# Reading an antibody interface, swap by swap

The target was a DUF4065 domain-containing protein from Lactobacillaceae: MSMNELSQHILAVGSESKLAVTNLALQKVMYFSIRKYLKEHDPDEFIEEVYDTPFQTWQYGPVVPEIYFKFSVFGSMPIANLGKYKNQYAVFDDEIKKLLQENVFDLVGRSHQQSFWQKNRADGKNIDACYNLSNISDD

The starting binder was an antibody Fv, with heavy and light variable domains: VH: QVQLQQSGPGLVKPSQTLSLTCAISGDSISSSYNFWNWIRQSPSRGLEWLGRIVISSKVYNDYALSVKSRITINPDTSKNQFSLQLNSVTPEDTAVYYCARSKPKGDDAFDIWGQGTLVTVSS VL: DIQMTQSPSSLSASVGDRVTITCRASQTILDDLAWYQQKPGKAPKLLIYAASTLQSGVPSRFSGSGSGTDFTLTISSLQPEDFATYYCQQGLGGPTFGQGTKVEIK

A model of the two together, with the target as the first chain:
């Protein structure tokens, strides 16, 4: 299990639901899907294996750099890749569909309200810090 | 202090390959998730972004649609350099070419620029 | 591609004047907007990024504002060294630049 596989799953859910997925939306949907899981469950082996590479505090909220670079060729356009659905990640499907229908800029703003992002990015700090699972679930 | 130093020929014949190199000092081509970009400027078209690379687990590249079929940007990590190759040039490729650093943290601003290289495409 | 349109294309001003340059994006770019100054024969110099954040070493008379599609660069009191061409640039998509605004001595 991996963050890369979760990203492929999100693309597949978006494609099946006819919901556009931009690179920025992908990052926010991964973040808030994992955050919801952590609000509803104590950290377990499943989420620890999924979270194999951390989010970092970037200007527009939490980003997994390798996944961002993979899709940066699309710029601000929807990612054309169809993804790959895996039943292991089906627990995220309802939240993924909900988040993909939200305004991505509202998701960015929501991520900026968390203390870990603010501690590292607010007031011009510009520090790229790695989230751990407790940072994601806090607040 | 980070600096970008460009090198390469200023005259290229039509149909040939334009080739430039950008040397990085004060930073590593593979550190801090920097994008390494090529940008050109001409009086008729202004500033045009051509493409970029980033080195992470592998080399990722993005090329502007207008040059995608003709452009290659390669790193040379042992020399801390990156290159531009633009194939099949025409006089419309005459411009000042810049290398530049940007950060992919959602604000893609070009904070460090090379000195610029005028490349003339002429018979 | 996201098109960036600057206004005006050129302006004449005197030392001490307040100068305002505008930039409009063809679609929302959040605050992913940079401003550059360029003098003849030199590379562009970054002034402002993220619409309003001043680059280190840039004088405080430069300021940026706006979000979404409409952005403004302001020079509060023009100095002799500020006569140059100014460019905006969006970075949300593949980077694109405005056509430039030339600020000339009156």
């Amino acid at each position: 299990m991996s963050m890369n596989e979760l990203s492929q799953h999100i693309l597949a859910v978006g494609s099946e639901s006819k919901l556009a997925v931009t690179n920025l939306a992908l990052q926010k949907v991964m973040y808030f899907s994992i955050r919801k899981y952590l609000k509803e469950h104590d950290p377990d082996e499943f989420i620890e294996e999924v979270y194999d590479t951390p989010f970092q505090t970037w200007q527009y909220g939490p980003v997994v750099p390798e996944i961002y670079f993979k899709f940066s060729v699309f710029g601000s356009m929807p990612i054309a890749n169809l993804g790959k659905y895996k039943n292991q990640y089906a627990v995220f499907d309802d939240e993924i569909k909900k988040l993909l229908q939200e305004n991505v800029f509202d998701l960015v703003g929501r991520s900026h309200q968390q203390s870990f992002w603010q501690k590292n990015r607010a007031d011009g700090k510009n520090i790229d810090a790695c989230y751990n699972l407790s940072n994601i679930s806090d607040d | 202090q980070v600096q970008l130093q460009q090198s390469g020929p200023g005259l290229v014949k039509p149909s040939q390959t334009l080739s430039l190199t950008c040397a990085i000092s004060g930073d590593s081509i593979s550190s801090s998730y920097n994008f390494w970009n090529w940008i050109r400027q001409s009086p008729s078209r202004g500033l045009e972004w051509l493409g970029r690379i980033v080195i992470s687990s592998k080399v990722y590249n993005d090329y502007a649609l207008s040059v995608k079929s003709r452009i290659t940007i390669n790193p040379d990590t042992s020399k801390n350099q990156f290159s531009l190759q633009l194939n099949s040039v025409t006089p419309e490729d005459t411009a000042v070419y810049y290398c530049a650093r940007s950060k992919p943290k959602g604000d893609d601003a070009f904070d460090i620029w090379g000195q610029g290289t005028l490349v003339t495409v002429s018979s | 591609d996201i098109q960036m349109t600057q206004s005006p294309s050129s302006l004449s001003a005197s030392v001490g004047d307040r100068v305002t340059i505008t930039c409009r994006a063809s679609q929302t770019i959040l605050d992913d907007l940079a401003w550059y100054q360029q003098k003849p024969g030199k590379a562009p110099k970054l002034l402002i990024y993220a619409a309003s954040t001043l680059q280190s070493g840039v004088p405080s008379r430069f300021s940026g504002s706006g979000s979404g599609t409409d952005f403004t660069l302001t020079i509060s009191s023009l100095q002799p060294e500020d006569f140059a061409t100014y460019y905006c640039q969006q970075g949300l998509g593949g980077p694109t630049f405005g056509q430039g605004t030339k600020v000339e001595i009156k």

The site combined a helical stretch of the target, including E66, F69, K70, S72 and V73, with a loop carrying W58, Q59 and Y60. The heavy chain covered the helical stretch and reached the loop through CDR-H3, while the light chain gathered around target Y60 and F105. Residues are numbered sequentially along each chain, without an antibody numbering scheme.

All structures and binding effects here were computed, and none was tested experimentally. Each mutant was built on and compared with the baseline, the best design up to that point.

## 1. Heavy V54L and light G93N

Combining heavy V54L with light G93N gave a large predicted loss. The valine had rested on target F69, and the glycine had grazed target G75 and S76. The mutant could not be placed reliably on the target. Both swaps added bulk, so crowding was plausible at either position.

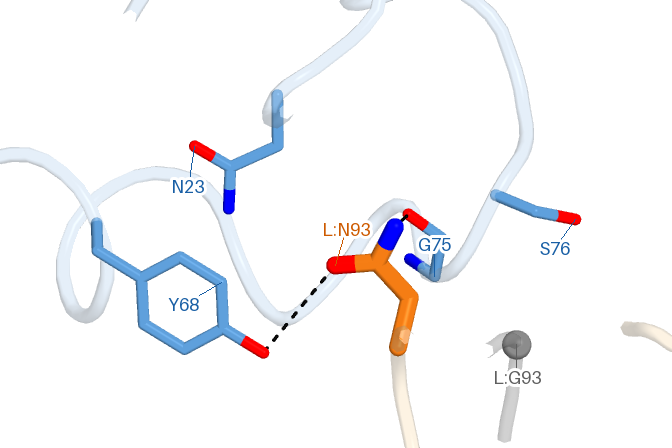
Light G93N near target N23, Y68, G75 and S76, with the old side chain in gray, the new in orange and target residues in blue. Dashes in these pictures mark polar contacts in a single prediction; the discussion ignores those that don't recur across predictions.

## 2. Light D32N

With light D32N, predicted affinity was higher, and this mutant became the baseline. Like aspartate, asparagine lay against target Y60 and hydrogen-bonded to it through the backbone. Elsewhere, heavy D62 lost its hydrogen bonds to target S72 and V73. The contacts did not explain the gain, though a neutral amide may be cheaper than a charge to bury beside an aromatic ring.

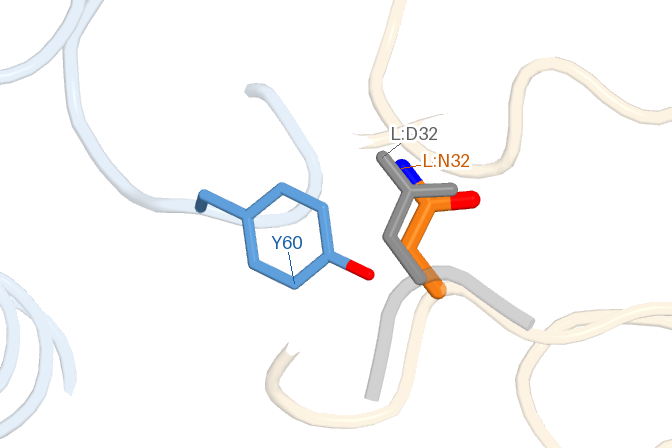
Light D32N beside target Y60.

## 3. Heavy K105Q

Heavy K105Q brought a predicted gain and was carried forward. Glutamine gave up lysine's salt bridge to target D128 but kept the packing on target W58 and the backbone-to-backbone bond with Q59. It added contact with target I127 and a backbone hydrogen bond to R121, while heavy D62 recovered its bonds. Together these may have outweighed the salt bridge, since exposed charge pairs often contribute little.

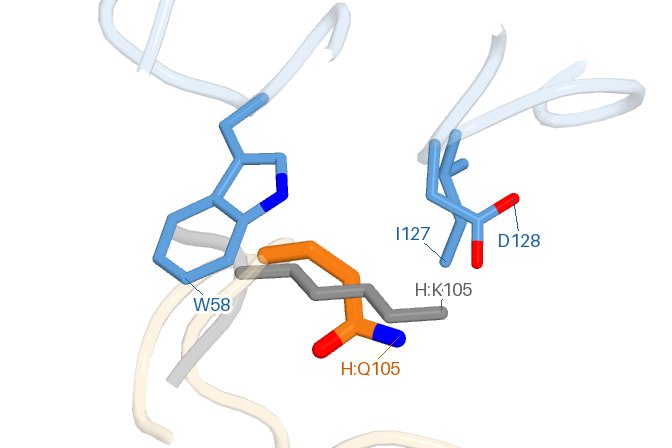
Heavy K105Q among target W58, I127 and D128.

## 4. Heavy S30T and Q105H

Predicted affinity was lower with heavy S30T and Q105H together. Neither residue at heavy 30 made lasting contact with the target. Histidine kept target W58 and Q59, but traded I127 for D128 and lost the R121 bond. That made it the likelier cause, although the swaps were not separated.

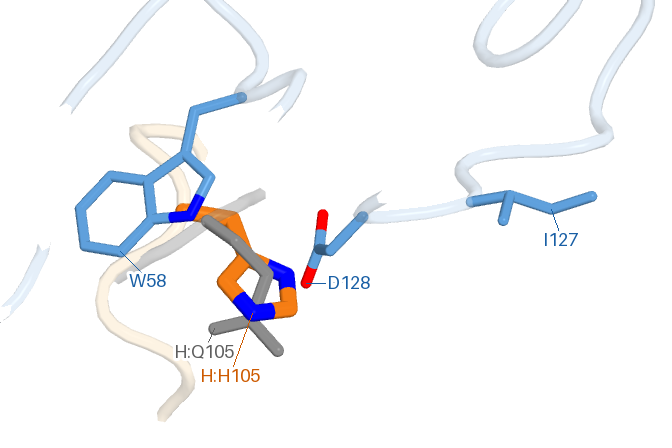
Heavy Q105H with target W58, I127 and D128.

## 5. Heavy Y33L and light L30Y

Pairing heavy Y33L with light L30Y produced a large predicted loss. Heavy Y33 had lain against target P65 and F69, whereas leucine only brushed Q56 and D128. The new light tyrosine still met target Y60 and F105, but heavy Q105 lost its links to target Q59, R121 and I127. Either swap could have unsettled the fit.

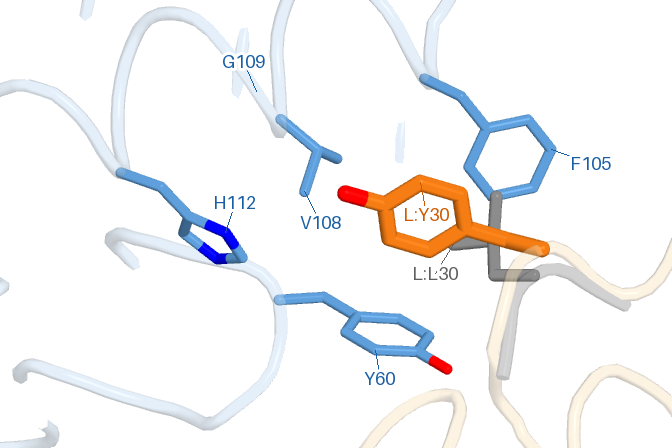
Light L30Y near target Y60, F105, V108, G109 and H112.

## 6. Heavy F35W

Heavy F35W lowered predicted affinity. Tryptophan kept phenylalanine's contact with target F69 and also reached S72, yet heavy Q105 lost its hold on target Q59, R121 and I127. The larger ring may have won local contact at the expense of CDR-H3's position.

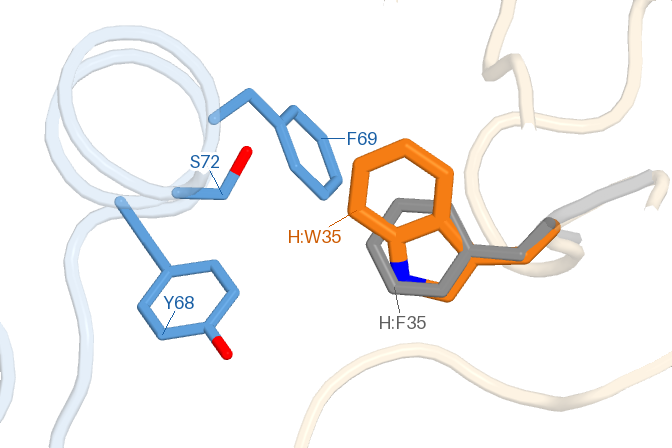
Heavy F35W beside target Y68, F69 and S72.

## 7. Heavy G106I

The result of heavy G106I was a predicted loss. Glycine had only skimmed target Q59, Y60 and R121, while isoleucine settled against target I127. Heavy D107 gained a hydrogen bond to target Y60, and light L92 left target F105. A side chain branched close to the backbone may have strained the loop.

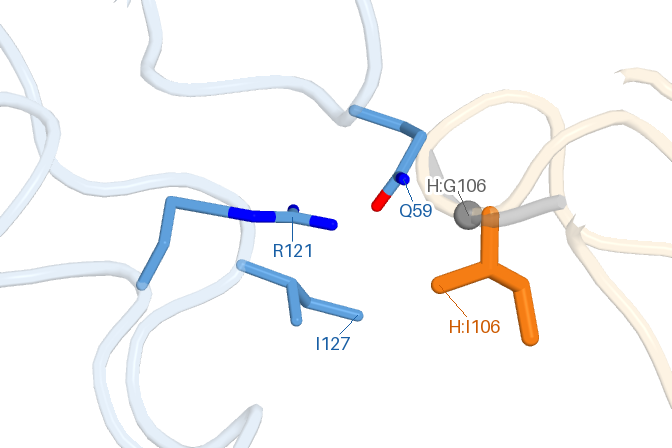
Heavy G106I near target Q59, R121 and I127.

## 8. Light A50L and G91A

Light A50L with G91A gave a predicted gain, and both entered the baseline. Leucine packed against target Q59, which alanine had scarcely reached, and heavy D62 regained packing on target V73. Light 91 had no persistent target contact before or after. Leucine plausibly filled a gap along the glutamine side chain, but the gain belonged to the pair.

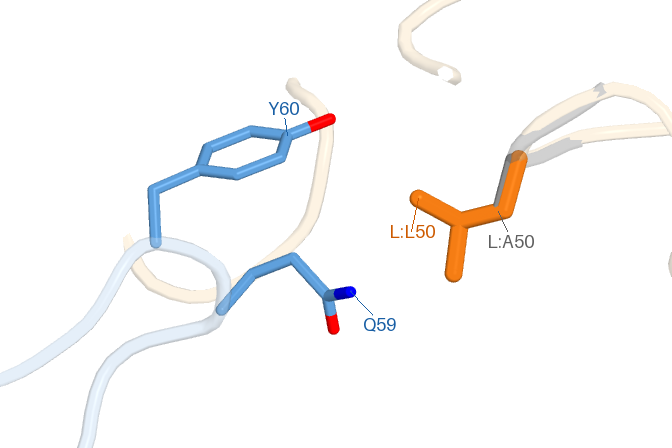
Light A50L beside target Q59 and Y60.

## 9. Light G93I

Predicted affinity was much lower with light G93I. Isoleucine pressed on target S76, where glycine had made only glancing contact. Heavy D62 lost packing on target S72 and its bond to the V73 backbone, and heavy Q105 lost its bond to target R121. This suggested that bulk here levered other contacts apart.

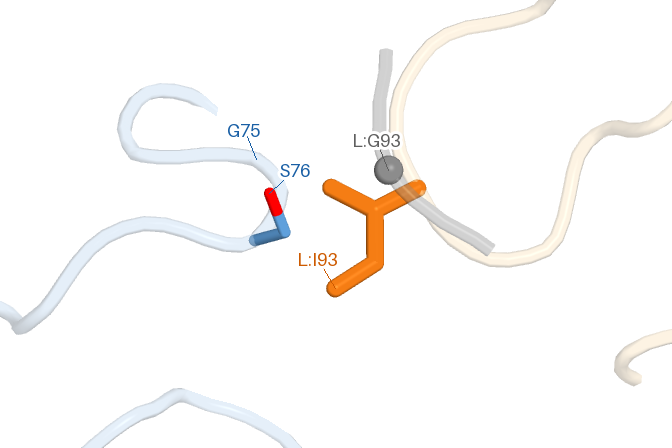
Light G93I next to target G75 and S76.

## 10. Heavy R52H and Y60E

Heavy R52H and Y60E together caused a large predicted loss. The arginine had hardly reached target S72, but the tyrosine had hydrogen-bonded to target E66 and lain against E66, F69 and K70. No dependable binding arrangement emerged for the mutant. Removing that ring and putting a negative charge near target E66 offered a likely explanation, though neither swap was tried alone.

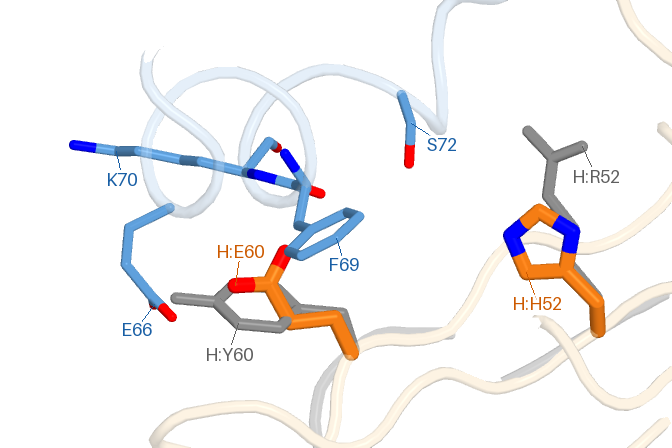
Heavy Y60E and R52H, overlaid on the earlier design's pose, with target E66, F69, K70 and S72.

## 11. Heavy G106K

Heavy G106K left predicted affinity essentially unchanged, so the baseline stayed. Lysine replaced glycine's faint contacts with packing on target I127, while heavy P104 lost target F69. There was evidently room for a side chain, and flexible lysine may have fitted more easily than isoleucine.

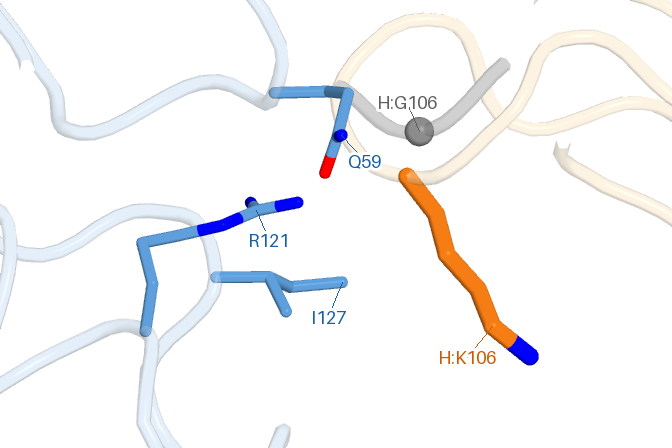
Heavy G106K near target Q59, R121 and I127.

## 12. Heavy F35W and light G93I

A large predicted loss followed from heavy F35W with light G93I. The original residues had packed on target F69 and skirted G75 and S76, respectively, but the mutant's placement was too uncertain to assign contacts. Each enlargement had been unfavorable alone, and neither rescued the other.

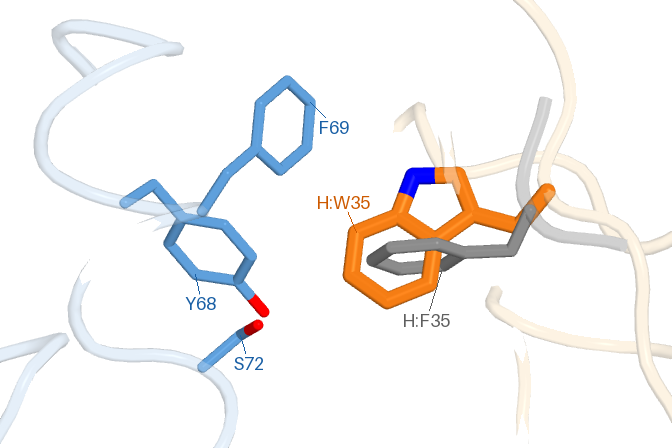
Heavy F35W, overlaid on the earlier design's pose, with target Y68, F69 and S72.

## 13. Heavy G106I and light L50A

With heavy G106I and light L50A, predicted affinity fell sharply. Isoleucine found no stable target contact this time, alanine retained only a slight touch of target Q59, and light L92 lost target Y60. The drop exceeded that for heavy G106I alone, hinting that the leucine mattered, although the baselines differed.

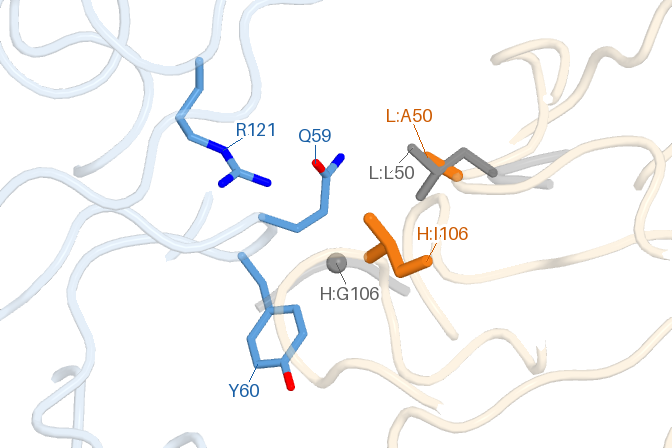
Heavy G106I and light L50A with target Q59, Y60 and R121.

## 14. Heavy F35W

Heavy F35W, now alone on the updated baseline, gave a large predicted loss. Tryptophan contacted target W58 as well as F69, and the binder shifted. Heavy S56 and S57 each lost a hydrogen bond to target E66, and heavy D62 lost its bond to S72. Again, the bigger ring seemed to be accommodated at the cost of other contacts.

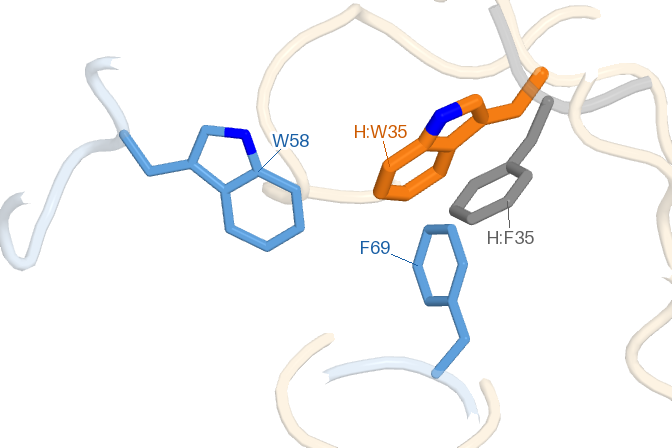
Heavy F35W with target W58 and F69, the old binder overlaid on the new pose.

## 15. Light L50D

Light L50D made predicted affinity far lower. Leucine had rested against target Q59, and with aspartate the model found no convincing placement. A short, charged side chain probably sacrificed that packing and was costly to strip of water.

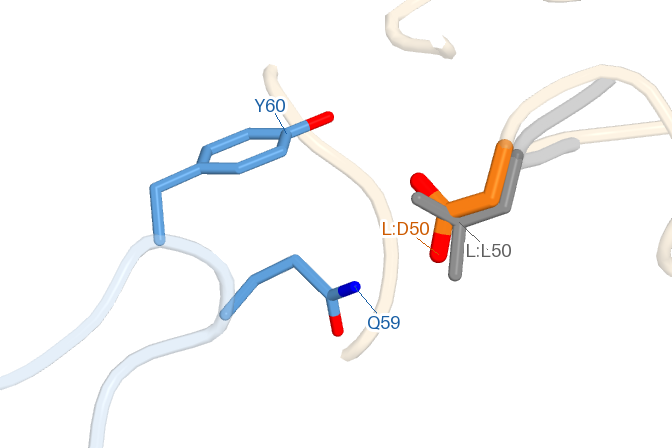
Light L50D, overlaid on the earlier design's pose, with target Q59 and Y60.

## 16. Heavy Q105Y

For heavy Q105Y, the outcome was a predicted loss. Tyrosine preserved the contacts with target W58, I127 and Q59, but, like histidine, lacked the bond to R121. Because that bond involved backbone, the rings may have altered how the loop sat.

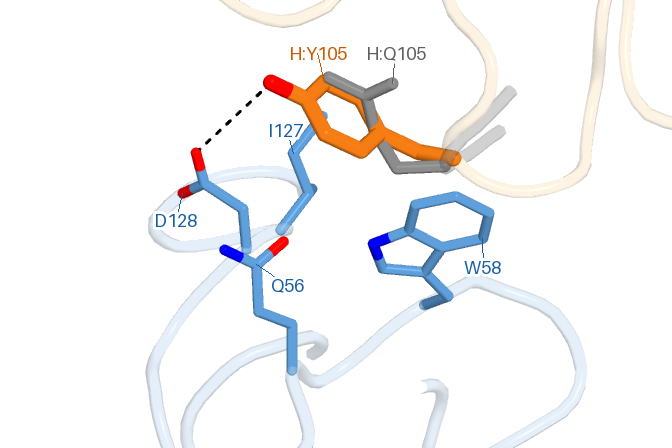
Heavy Q105Y among target Q56, W58, I127 and D128.

## The resulting design

The best design was mutant 8, which carried heavy K105Q and light D32N, A50L and G91A. Its predicted affinity was far higher than that of the start, and its interface was modeled with confidence.

Its sequence was: VH: QVQLQQSGPGLVKPSQTLSLTCAISGDSISSSYNFWNWIRQSPSRGLEWLGRIVISSKVYNDYALSVKSRITINPDTSKNQFSLQLNSVTPEDTAVYYCARSKPQGDDAFDIWGQGTLVTVSS VL: DIQMTQSPSSLSASVGDRVTITCRASQTILDNLAWYQQKPGKAPKLLIYLASTLQSGVPSRFSGSGSGTDFTLTISSLQPEDFATYYCQQALGGPTFGQGTKVEIK

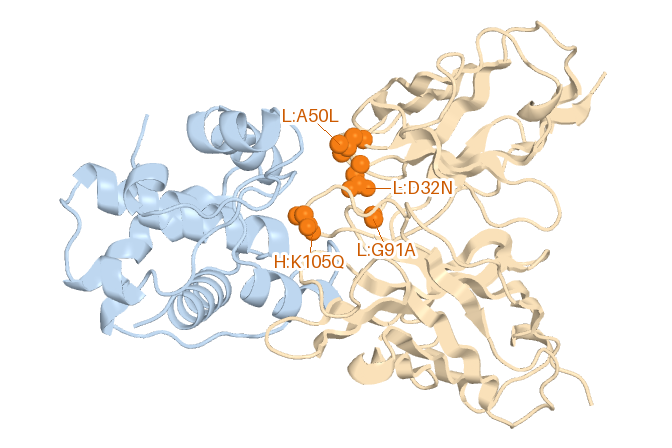
The whole final complex, with the target in pale blue, the binder in pale orange and side chains that differ from the start as orange spheres.

## What the predictions favored

On the helical side, the predictions favored surrounding target F69 with heavy F35, V54, Y60 and P104. Hydroxyl groups on heavy S56, S57 and Y60 supplied hydrogen bonds to target E66, while heavy D62 engaged S72 and V73. Most of these positions were never varied alone, so their roles were read from the structures.

Along the target's W58 to Y60 loop, neutral side chains fared best: glutamine at heavy 105, asparagine at light 32 and leucine at light 50, the last introduced with light A91. Light L30 and L92 provided nonpolar cover for target Y60 and F105.

The predictions argued against tryptophan at heavy 35, bulk at light 93, isoleucine at heavy 106, rings at heavy 105 and aspartate at light 50. Larger side chains often made a new local contact while bonds elsewhere disappeared, so the favored swaps were those that suited the interface as a whole.